Sequence changes in a minibinder against a DUF2007 domain-containing protein

Target, a bacterial DUF2007 domain-containing protein: MRELVMTNDLVLISYVEALLADQGIEAVVFDRNISLMEGSIGAFPRRVVVADDHWSRASRVLKDAGLGQWIVENEGL

Starting binder, 79 residues: SSERLKKEAQREGLRLQRRVADQLPPSEQREFRKKAGPLALSFFRAIAAIPGFTEKDARRLLAALERRLEALKEEIRAQ

Folding the sequences together gives this model.
Amino acid sequence: MRELVMTNDLVLISYVEALLADQGIEAVVFDRNISLMEGSIGAFPRRVVVADDHWSRASRVLKDAGLGQWIVENEGL
Amino acid sequence: SSERLKKEAQREGLRLQRRVADQLPPSEQREFRKKAGPLALSFFRAIAAIPGFTEKDARRLLAALERRLEALKEEIRAQ
């Protein structure tokens, strides 16, 4: 599983899920647990993840829909 | 239920976007989809903002989305 989008925007998550489902791509949404407890307040970003072998196609679907700015790119420097 | 109607309206909005895009030549469809994405997201936001969502709300919002998508299509054609 590889992260595709990380956001607190529940409407954006719903839209991403709908776009991917329309293309036959299943996305899973994980609530991020607080990794730093001291001084931490509020919601941490949720993570929309897809299977590794779907990531490139899912990324293209989002880019083609004008959502490329929200794609998590964890590639090298 | 209100949640079922919202999901149904969302699906209809995506179908509408696809239908309008198909009216353009393939060479223009990519640009259309990129610019239509924010319009469709705004449509999803408008749906989420209405508690007690009704079929009348769905018809109103879908009509508004259609007008914006048609205007975008014509803008792209004019290029």
């Amino acid at each position: 599983m590889r992260e595709l989008v990380m956001t607190n925007d529940l409407v954006l998550i719903s839209y991403v899920e709908a776009l991917l489902a329309d293309q036959g791509i299943e996305a899973v949404v994980f609530d991020r647990n607080i990794s730093l407890m001291e001084g931490s307040i509020g919601a941490f970003p949720r993570r929309v993840v897809v299977a590794d072998d779907h990531w490139s196609r899912a990324s293209r679907v989002l880019k083609d829909a004008g959502l490329g700015q929200w794609i998590v790119e964890n590639e090298g420097l | 239920s209100s949640e079922r109607l919202k999901k149904e309206a969302q699906r209809e909005g995506l179908r509408l976007q696809r239908r309008v895009a198909d009216q353009l030549p393939p060479s223009e469809q990519r640009e259309f989809r990129k610019k239509a994405g924010p319009l469709a997201l705004s449509f999803f936001r408008a749906i989420a903002a209405i508690p007690g969502f009704t079929e009348k709300d769905a018809r109103r919002l879908l009509a508004a989305l259609e007008r914006r998508l048609e205007a975008l299509k014509e803008e792209i054609r004019a290029q």

The site on the target was mostly helical. It included Val11, Leu12, Ser14, Tyr15, Glu17, Ala18, Leu19, Asp22 and Gln23 in one stretch and Asp64, Ala65 and Leu67 in another, with Asp9 and Gly66 in loops. All structures and outcomes here were computed, and no affinity was measured. Every change was made in the binder, and each mutant was built on and compared with the current lead, initially the starting design.

Mutant 1. Phe44, in the binder's second helix, was changed to Glu. The starting design had no reliable placement on the target, so the partners of Phe44 were unknown. The change was predicted to impair binding. The mutant could not be placed reliably either, leaving no contacts to explain the cost of replacing an aromatic ring with a charge.

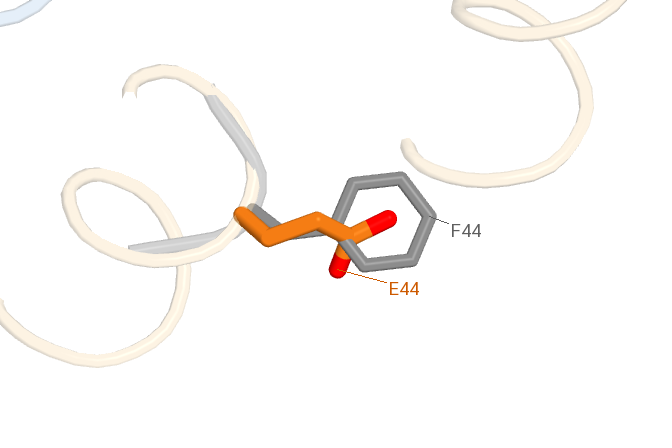
Phe44 to Glu, with the old binder laid onto the new pose, the old side chain gray and the new one orange; target residues, blue in close-ups, are too distant to be drawn here. The close-ups each come from a single predicted structure, whose polar contacts are dashed; the description keeps to bonds found in a majority of the models.

Mutant 2. Phe44 to Val put a smaller hydrophobic residue at the same position. Predicted affinity stayed about the same, and the starting design remained the current lead. The binding mode was still uncertain, although the contrast with Glu suggested that this position tolerated a nonpolar side chain better than an acidic one.

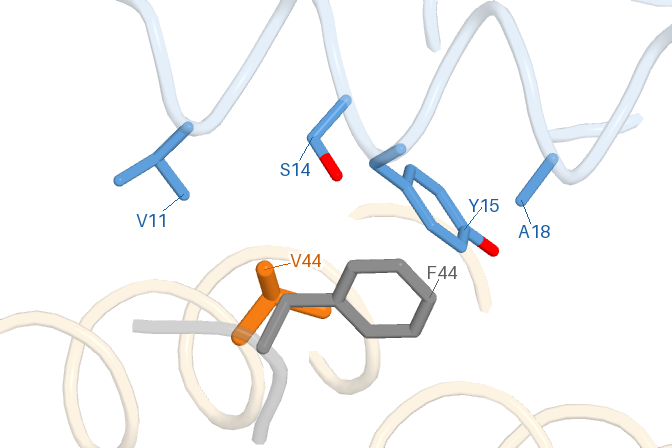
Phe44 to Val, with target Val11, Ser14, Tyr15 and Ala18.

Mutant 3. Lys34 to Tyr and Leu41 to Tyr altered two second-helix residues with no assignable contacts. The pair made little difference to predicted binding and was not kept. Tyr34 formed a backbone-to-backbone hydrogen bond with target Asp64 and rested against Gly66. Tyr41 hydrogen-bonded to target Asp9 and lay against Val11, Leu12 and Tyr15. These plausible contacts did not explain the lack of a gain.

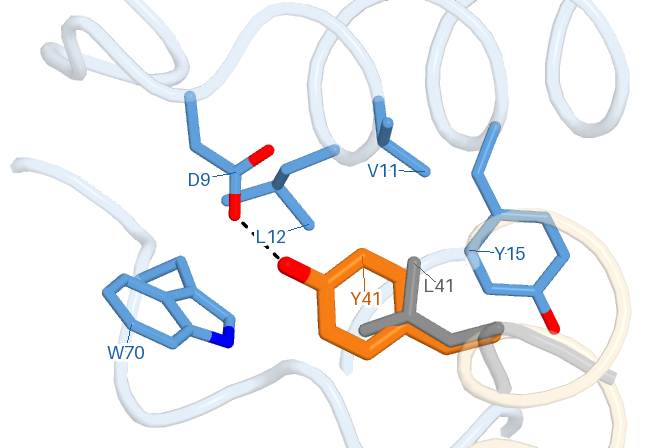
Leu41 to Tyr, with target Asp9, Val11, Leu12, Tyr15 and Trp70.

Mutant 4. Gln10 to Leu, in the first helix, was combined with Phe44 to Asn. Neither original residue had known partners. Predicted affinity fell, and no dependable pose emerged. Losing hydrophobic surface at position 44 was a possible cause, but the two changes could not be separated.

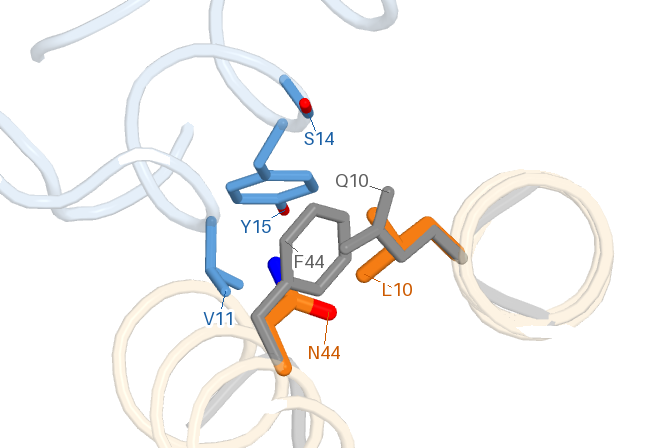
Phe44 to Asn and Gln10 to Leu, with the old binder laid onto the new pose and target Val11, Ser14 and Tyr15 drawn.

Mutant 5. Leu41 to Phe and Phe44 to Arg changed residues about a helical turn apart, again without known contacts. The result was a predicted loss. The complex remained poorly defined, so neither the larger ring at 41 nor the charge at 44 could be singled out.

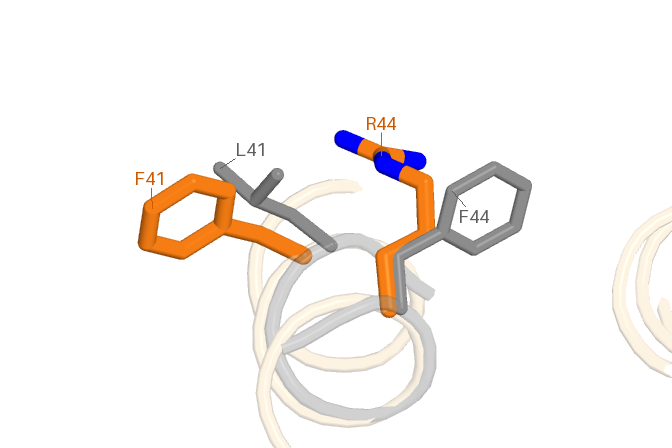
Leu41 to Phe and Phe44 to Arg, with the old binder laid onto the new pose and no target residue near enough to draw.

Mutant 6. Phe44 to Arg was paired with Ala48 to Ser, a turn farther along the second helix of the still unplaced starting design. This combination was expected to hurt binding. It gave no trustworthy contacts, but it fitted a pattern in which each mutant with a charged or polar residue at 44 had fallen behind.

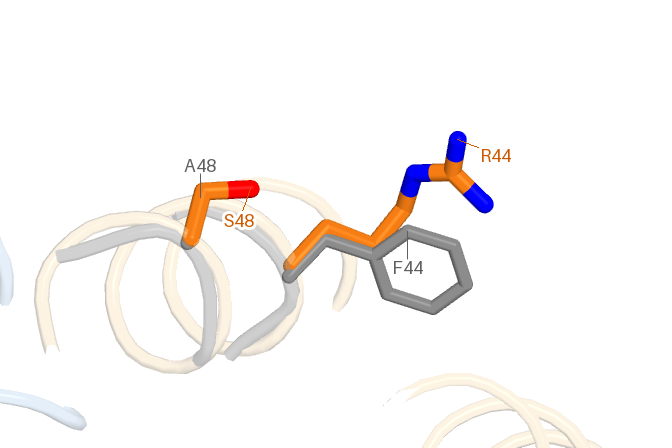
Phe44 to Arg and Ala48 to Ser, with the old binder laid onto the new pose and no target residue within drawing range.

Mutant 7. Binder Asp22, in the first helix, was changed to Ser, and Leu41 to Met. Their earlier contacts were unknown. Predicted affinity rose, and this mutant became the current lead. Met41 settled against target Val11, Leu12 and Tyr15, while Ser22 made no consistent contact. A flexible, nonpolar methionine plausibly suited that hydrophobic patch, though removing a negative charge might also have helped against an acidic target.

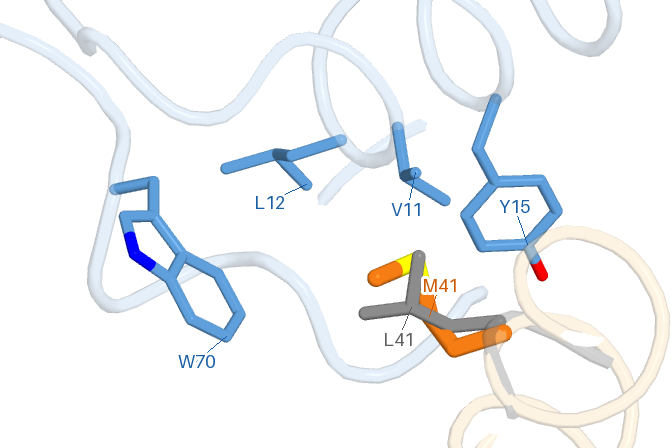
Leu41 to Met, with target Val11, Leu12, Tyr15 and Trp70.

Mutant 8. Arg33 to Gln and Ala40 to Lys were made together in the second helix. Arg33 had grazed target Asp64 and Ala65, and Ala40 had sat against target Tyr15. A large predicted loss followed. The binder no longer had a well-defined position, perhaps because a long, charged lysine could not fit where alanine met the ring. A contribution from Gln33 could not be excluded.

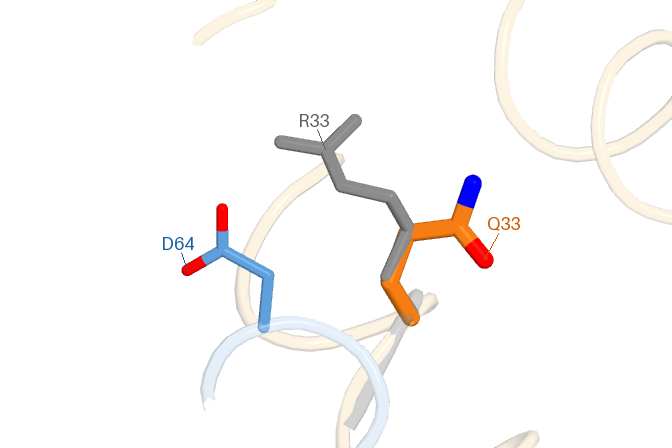
Arg33 to Gln beside target Asp64, with the mutant laid onto the earlier design's pose.

Mutant 9. Gly37 to Phe accompanied Arg45 to Leu. Gly37 had made only slight contact with target Tyr15 and Ala65, whereas Arg45 had formed a salt bridge with target Asp9 and leaned on Val11. Predicted affinity was far lower, and the pose became uncertain. Crowding by the new ring, loss of the salt bridge, or both could have been responsible.

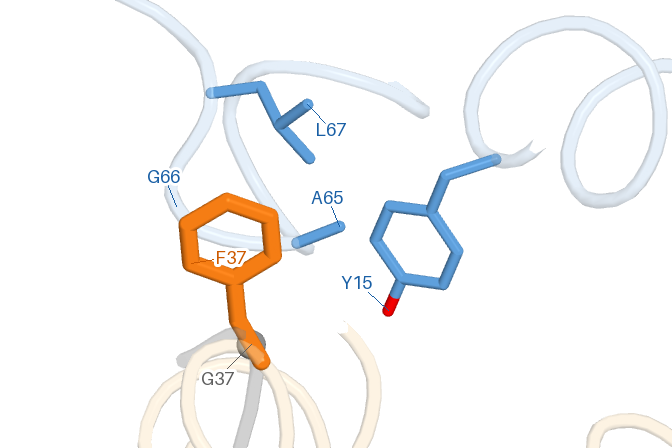
Gly37 to Phe, with target Tyr15, Ala65, Gly66 and Leu67.

Mutant 10. Gly37 to Val was combined with Phe44 to Asn. In the current lead, Gly37 skimmed target Tyr15 and Ala65, and Phe44 covered target Ser14, Tyr15 and Ala18. The pair was predicted to impair binding severely. No reliable contacts remained to inspect. A small polar asparagine probably could not replace the ring's packing, and the effect of Val37 alone was unresolved.

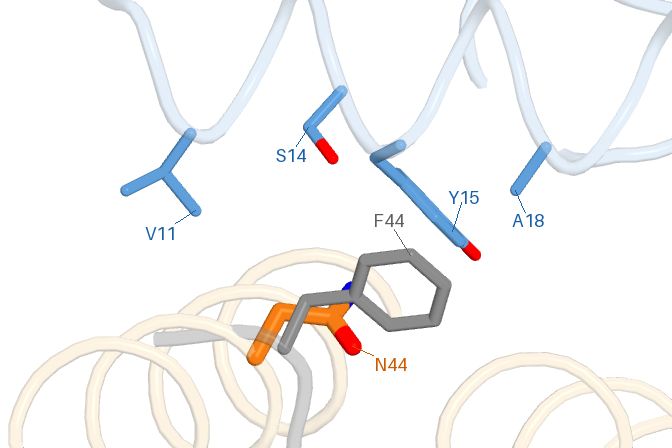
Phe44 to Asn, with target Val11, Ser14, Tyr15 and Ala18.

Mutant 11. Leu14 to Val, in the first helix, was made with Lys34 to Arg. Leu14 had contacted target Ala18 and Leu19, and Lys34 had brushed target Lys63 through Gly66. Predicted affinity rose sharply, and both changes entered the current lead. Val14 met target Tyr15 and Asp22 as well as Ala18 and Leu19, while Arg34 only grazed Asp64 through Gly66. Elsewhere, binder Arg18 gained packing against target Asp22, and binder Gln10 lost a hydrogen bond to target Ser14. The shorter valine may have let the first helix seat more closely, although it was not tested alone.

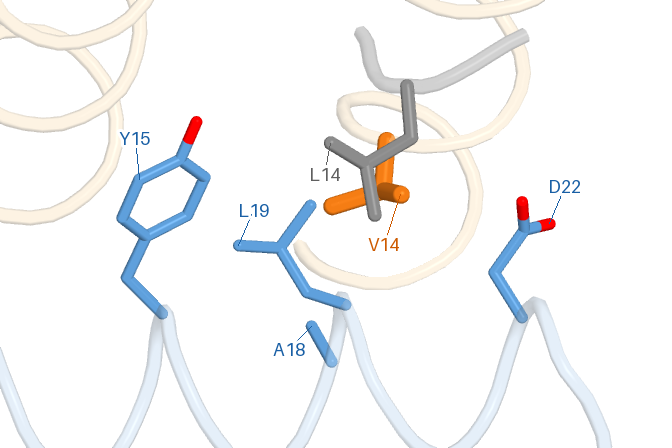
Leu14 to Val, with target Tyr15, Ala18, Leu19 and Asp22.

Mutant 12. Phe44 to Thr replaced the ring lying across target Ser14, Tyr15 and Ala18. This single change was expected to hurt binding greatly. The mutant lost its defined placement, most likely because threonine was too small and polar to cover that face of the target helix. Here the predicted loss could be assigned to position 44 itself.

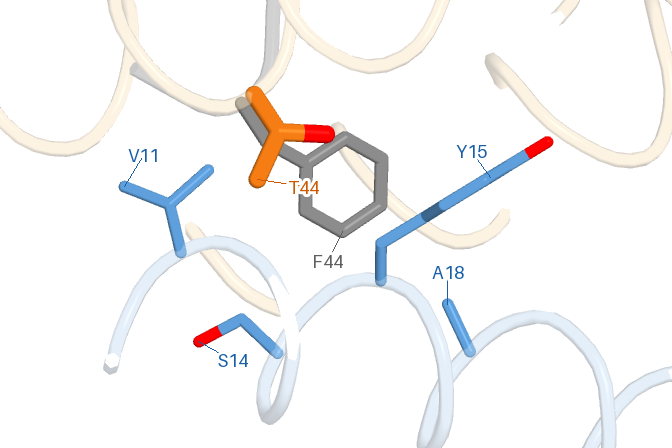
Phe44 to Thr, with target Val11, Ser14, Tyr15 and Ala18.

Mutant 13. Arg18 to His was paired with Arg34 to Tyr. Arg18 had lain against target Asp22 and formed a salt bridge with it, and Arg34 had lightly touched target Asp64, Ala65 and Gly66. Predicted affinity fell steeply. His18 had no steady partner, while Tyr34 made the same backbone hydrogen bond to Asp64 and contact with Gly66 as in mutant 3. The missing salt bridge seemed the likelier cause, since histidine is shorter and mostly neutral, but neither change was isolated.

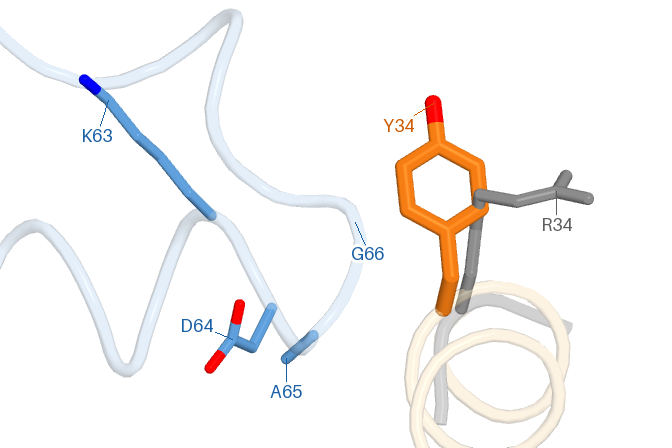
Arg34 to Tyr, with target Lys63, Asp64, Ala65 and Gly66.

Mutant 14. Met41 to Phe changed the residue seated on target Val11, Leu12 and Tyr15. Predicted affinity was lower. Phe41 kept those partners and also reached target Leu67, but binder Arg18 lost its packing against target Asp22. The rigid ring may have shifted the binder enough to loosen the first helix's contact.

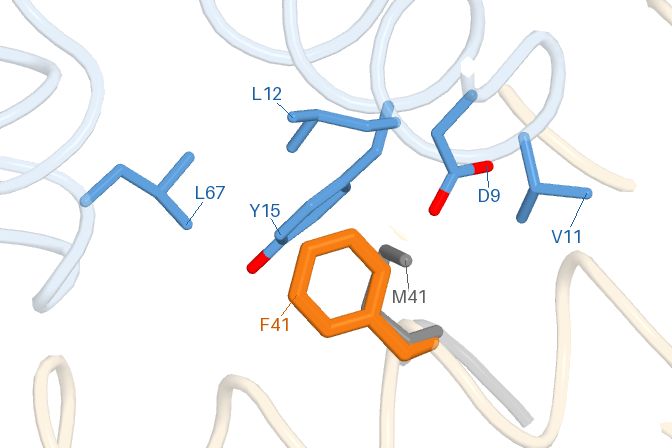
Met41 to Phe, with target Asp9, Val11, Leu12, Tyr15 and Leu67.

Mutant 15. Met41 to Trp placed a still larger ring where methionine had met target Val11, Leu12 and Tyr15. The predicted loss was large. Trp41 retained Leu12 and Tyr15 and reached target Leu67 and Trp70, but gave up Val11. Together with Phe41, this suggested that the patch suited a slender, adaptable chain better than aromatic bulk.

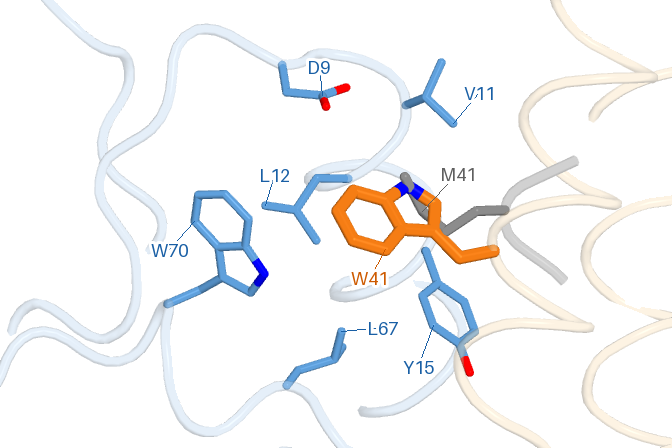
Met41 to Trp, with target Asp9, Val11, Leu12, Tyr15, Leu67 and Trp70.

Mutant 16. Gln10 to His was combined with Arg30 to Tyr. Gln10 had made marginal contact with target Ser14 and Ala18, and Arg30, in the second helix, had formed a salt bridge with target Asp64. The changes were predicted to impair binding strongly, and the binder could no longer be placed with confidence. Removal of the charge pair was a reasonable explanation, though His10 might also have contributed.

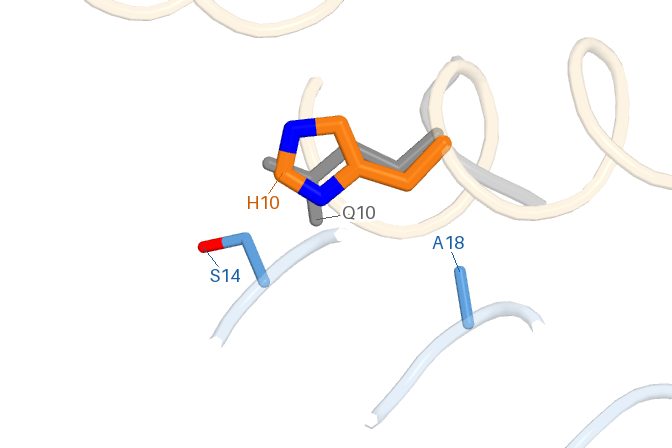
Gln10 to His, with target Ser14 and Ala18.

Mutant 17. Gly37 to Thr added a side chain where the current lead only just reached target Tyr15. The change was predicted to improve binding and was carried forward. Thr37 nestled against target Tyr15 and Leu67 and hydrogen-bonded to the backbone of Ala65. It appeared to fill a small gap, offering a methyl group for nonpolar packing and a hydroxyl for the backbone.

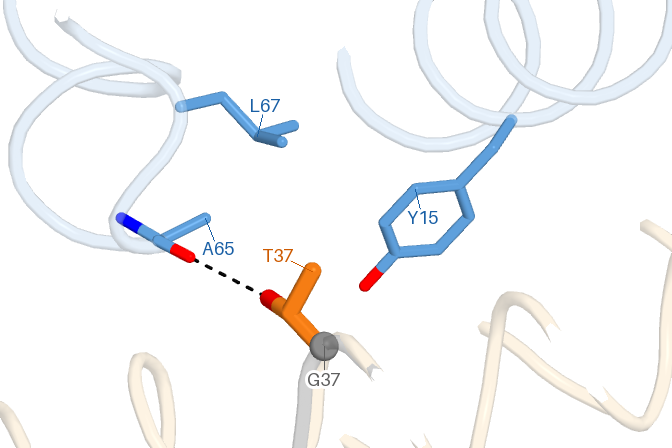
Gly37 to Thr, with target Tyr15, Ala65 and Leu67.

Mutant 18. Thr37 to Gln lengthened the side chain that had engaged target Tyr15, Leu67 and the Ala65 backbone. Predicted affinity fell far below that of the current lead. Gln37 kept only the Leu67 contact. Although it could form hydrogen bonds in principle, it was probably too long to reproduce threonine's geometry.

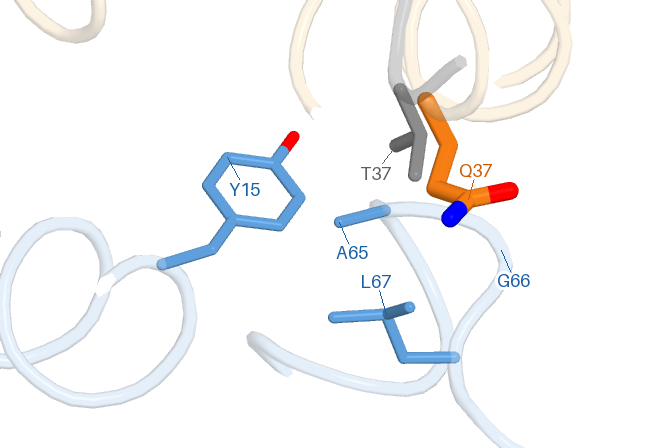
Thr37 to Gln, with target Tyr15, Ala65, Gly66 and Leu67.

The best design overall was mutant 17, which carried Leu14 to Val, Asp22 to Ser, Lys34 to Arg, Gly37 to Thr and Leu41 to Met. Its predicted affinity was far higher than that of the starting design, and its interface was modelled with confidence.

Final binder: SSERLKKEAQREGVRLQRRVASQLPPSEQREFRRKATPLAMSFFRAIAAIPGFTEKDARRLLAALERRLEALKEEIRAQ

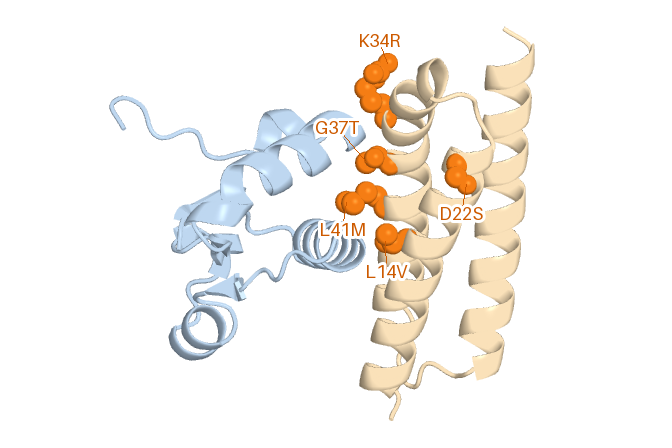
The whole final complex, with the target pale blue, the binder pale orange and the side chains that differ from the start shown as orange spheres.

Against this target, the predictions favored a binder that surrounded target Tyr15 with closely fitted side chains from two helices. On the second helix, that meant a broad hydrophobic Phe44 over target Ser14, Tyr15 and Ala18, a flexible Met41 on target Val11, Leu12 and Tyr15, and a small Ala40 against the ring. A compact Thr37 added packing and a hydrogen bond to the target backbone. On the first helix, a short nonpolar Val14 covered target Tyr15, Ala18, Leu19 and Asp22, Gln17 hydrogen-bonded to Tyr15, and a long, positive Arg18 paired with target Asp22. At the edges, binder Arg34 and Arg45 rested on target Gly66 and Val11, respectively.

The predictions disfavored polar or charged residues at binder position 44, aromatic rings in place of Met41, and a long glutamine at 37. With less certainty, because the changes came in pairs, they also argued against lysine at 40 and against removing the arginines at 18, 30 and 45, each of which had paired with a target aspartate in at least one lead. Side chains sized to their patch were favored over those that merely reached more of the target.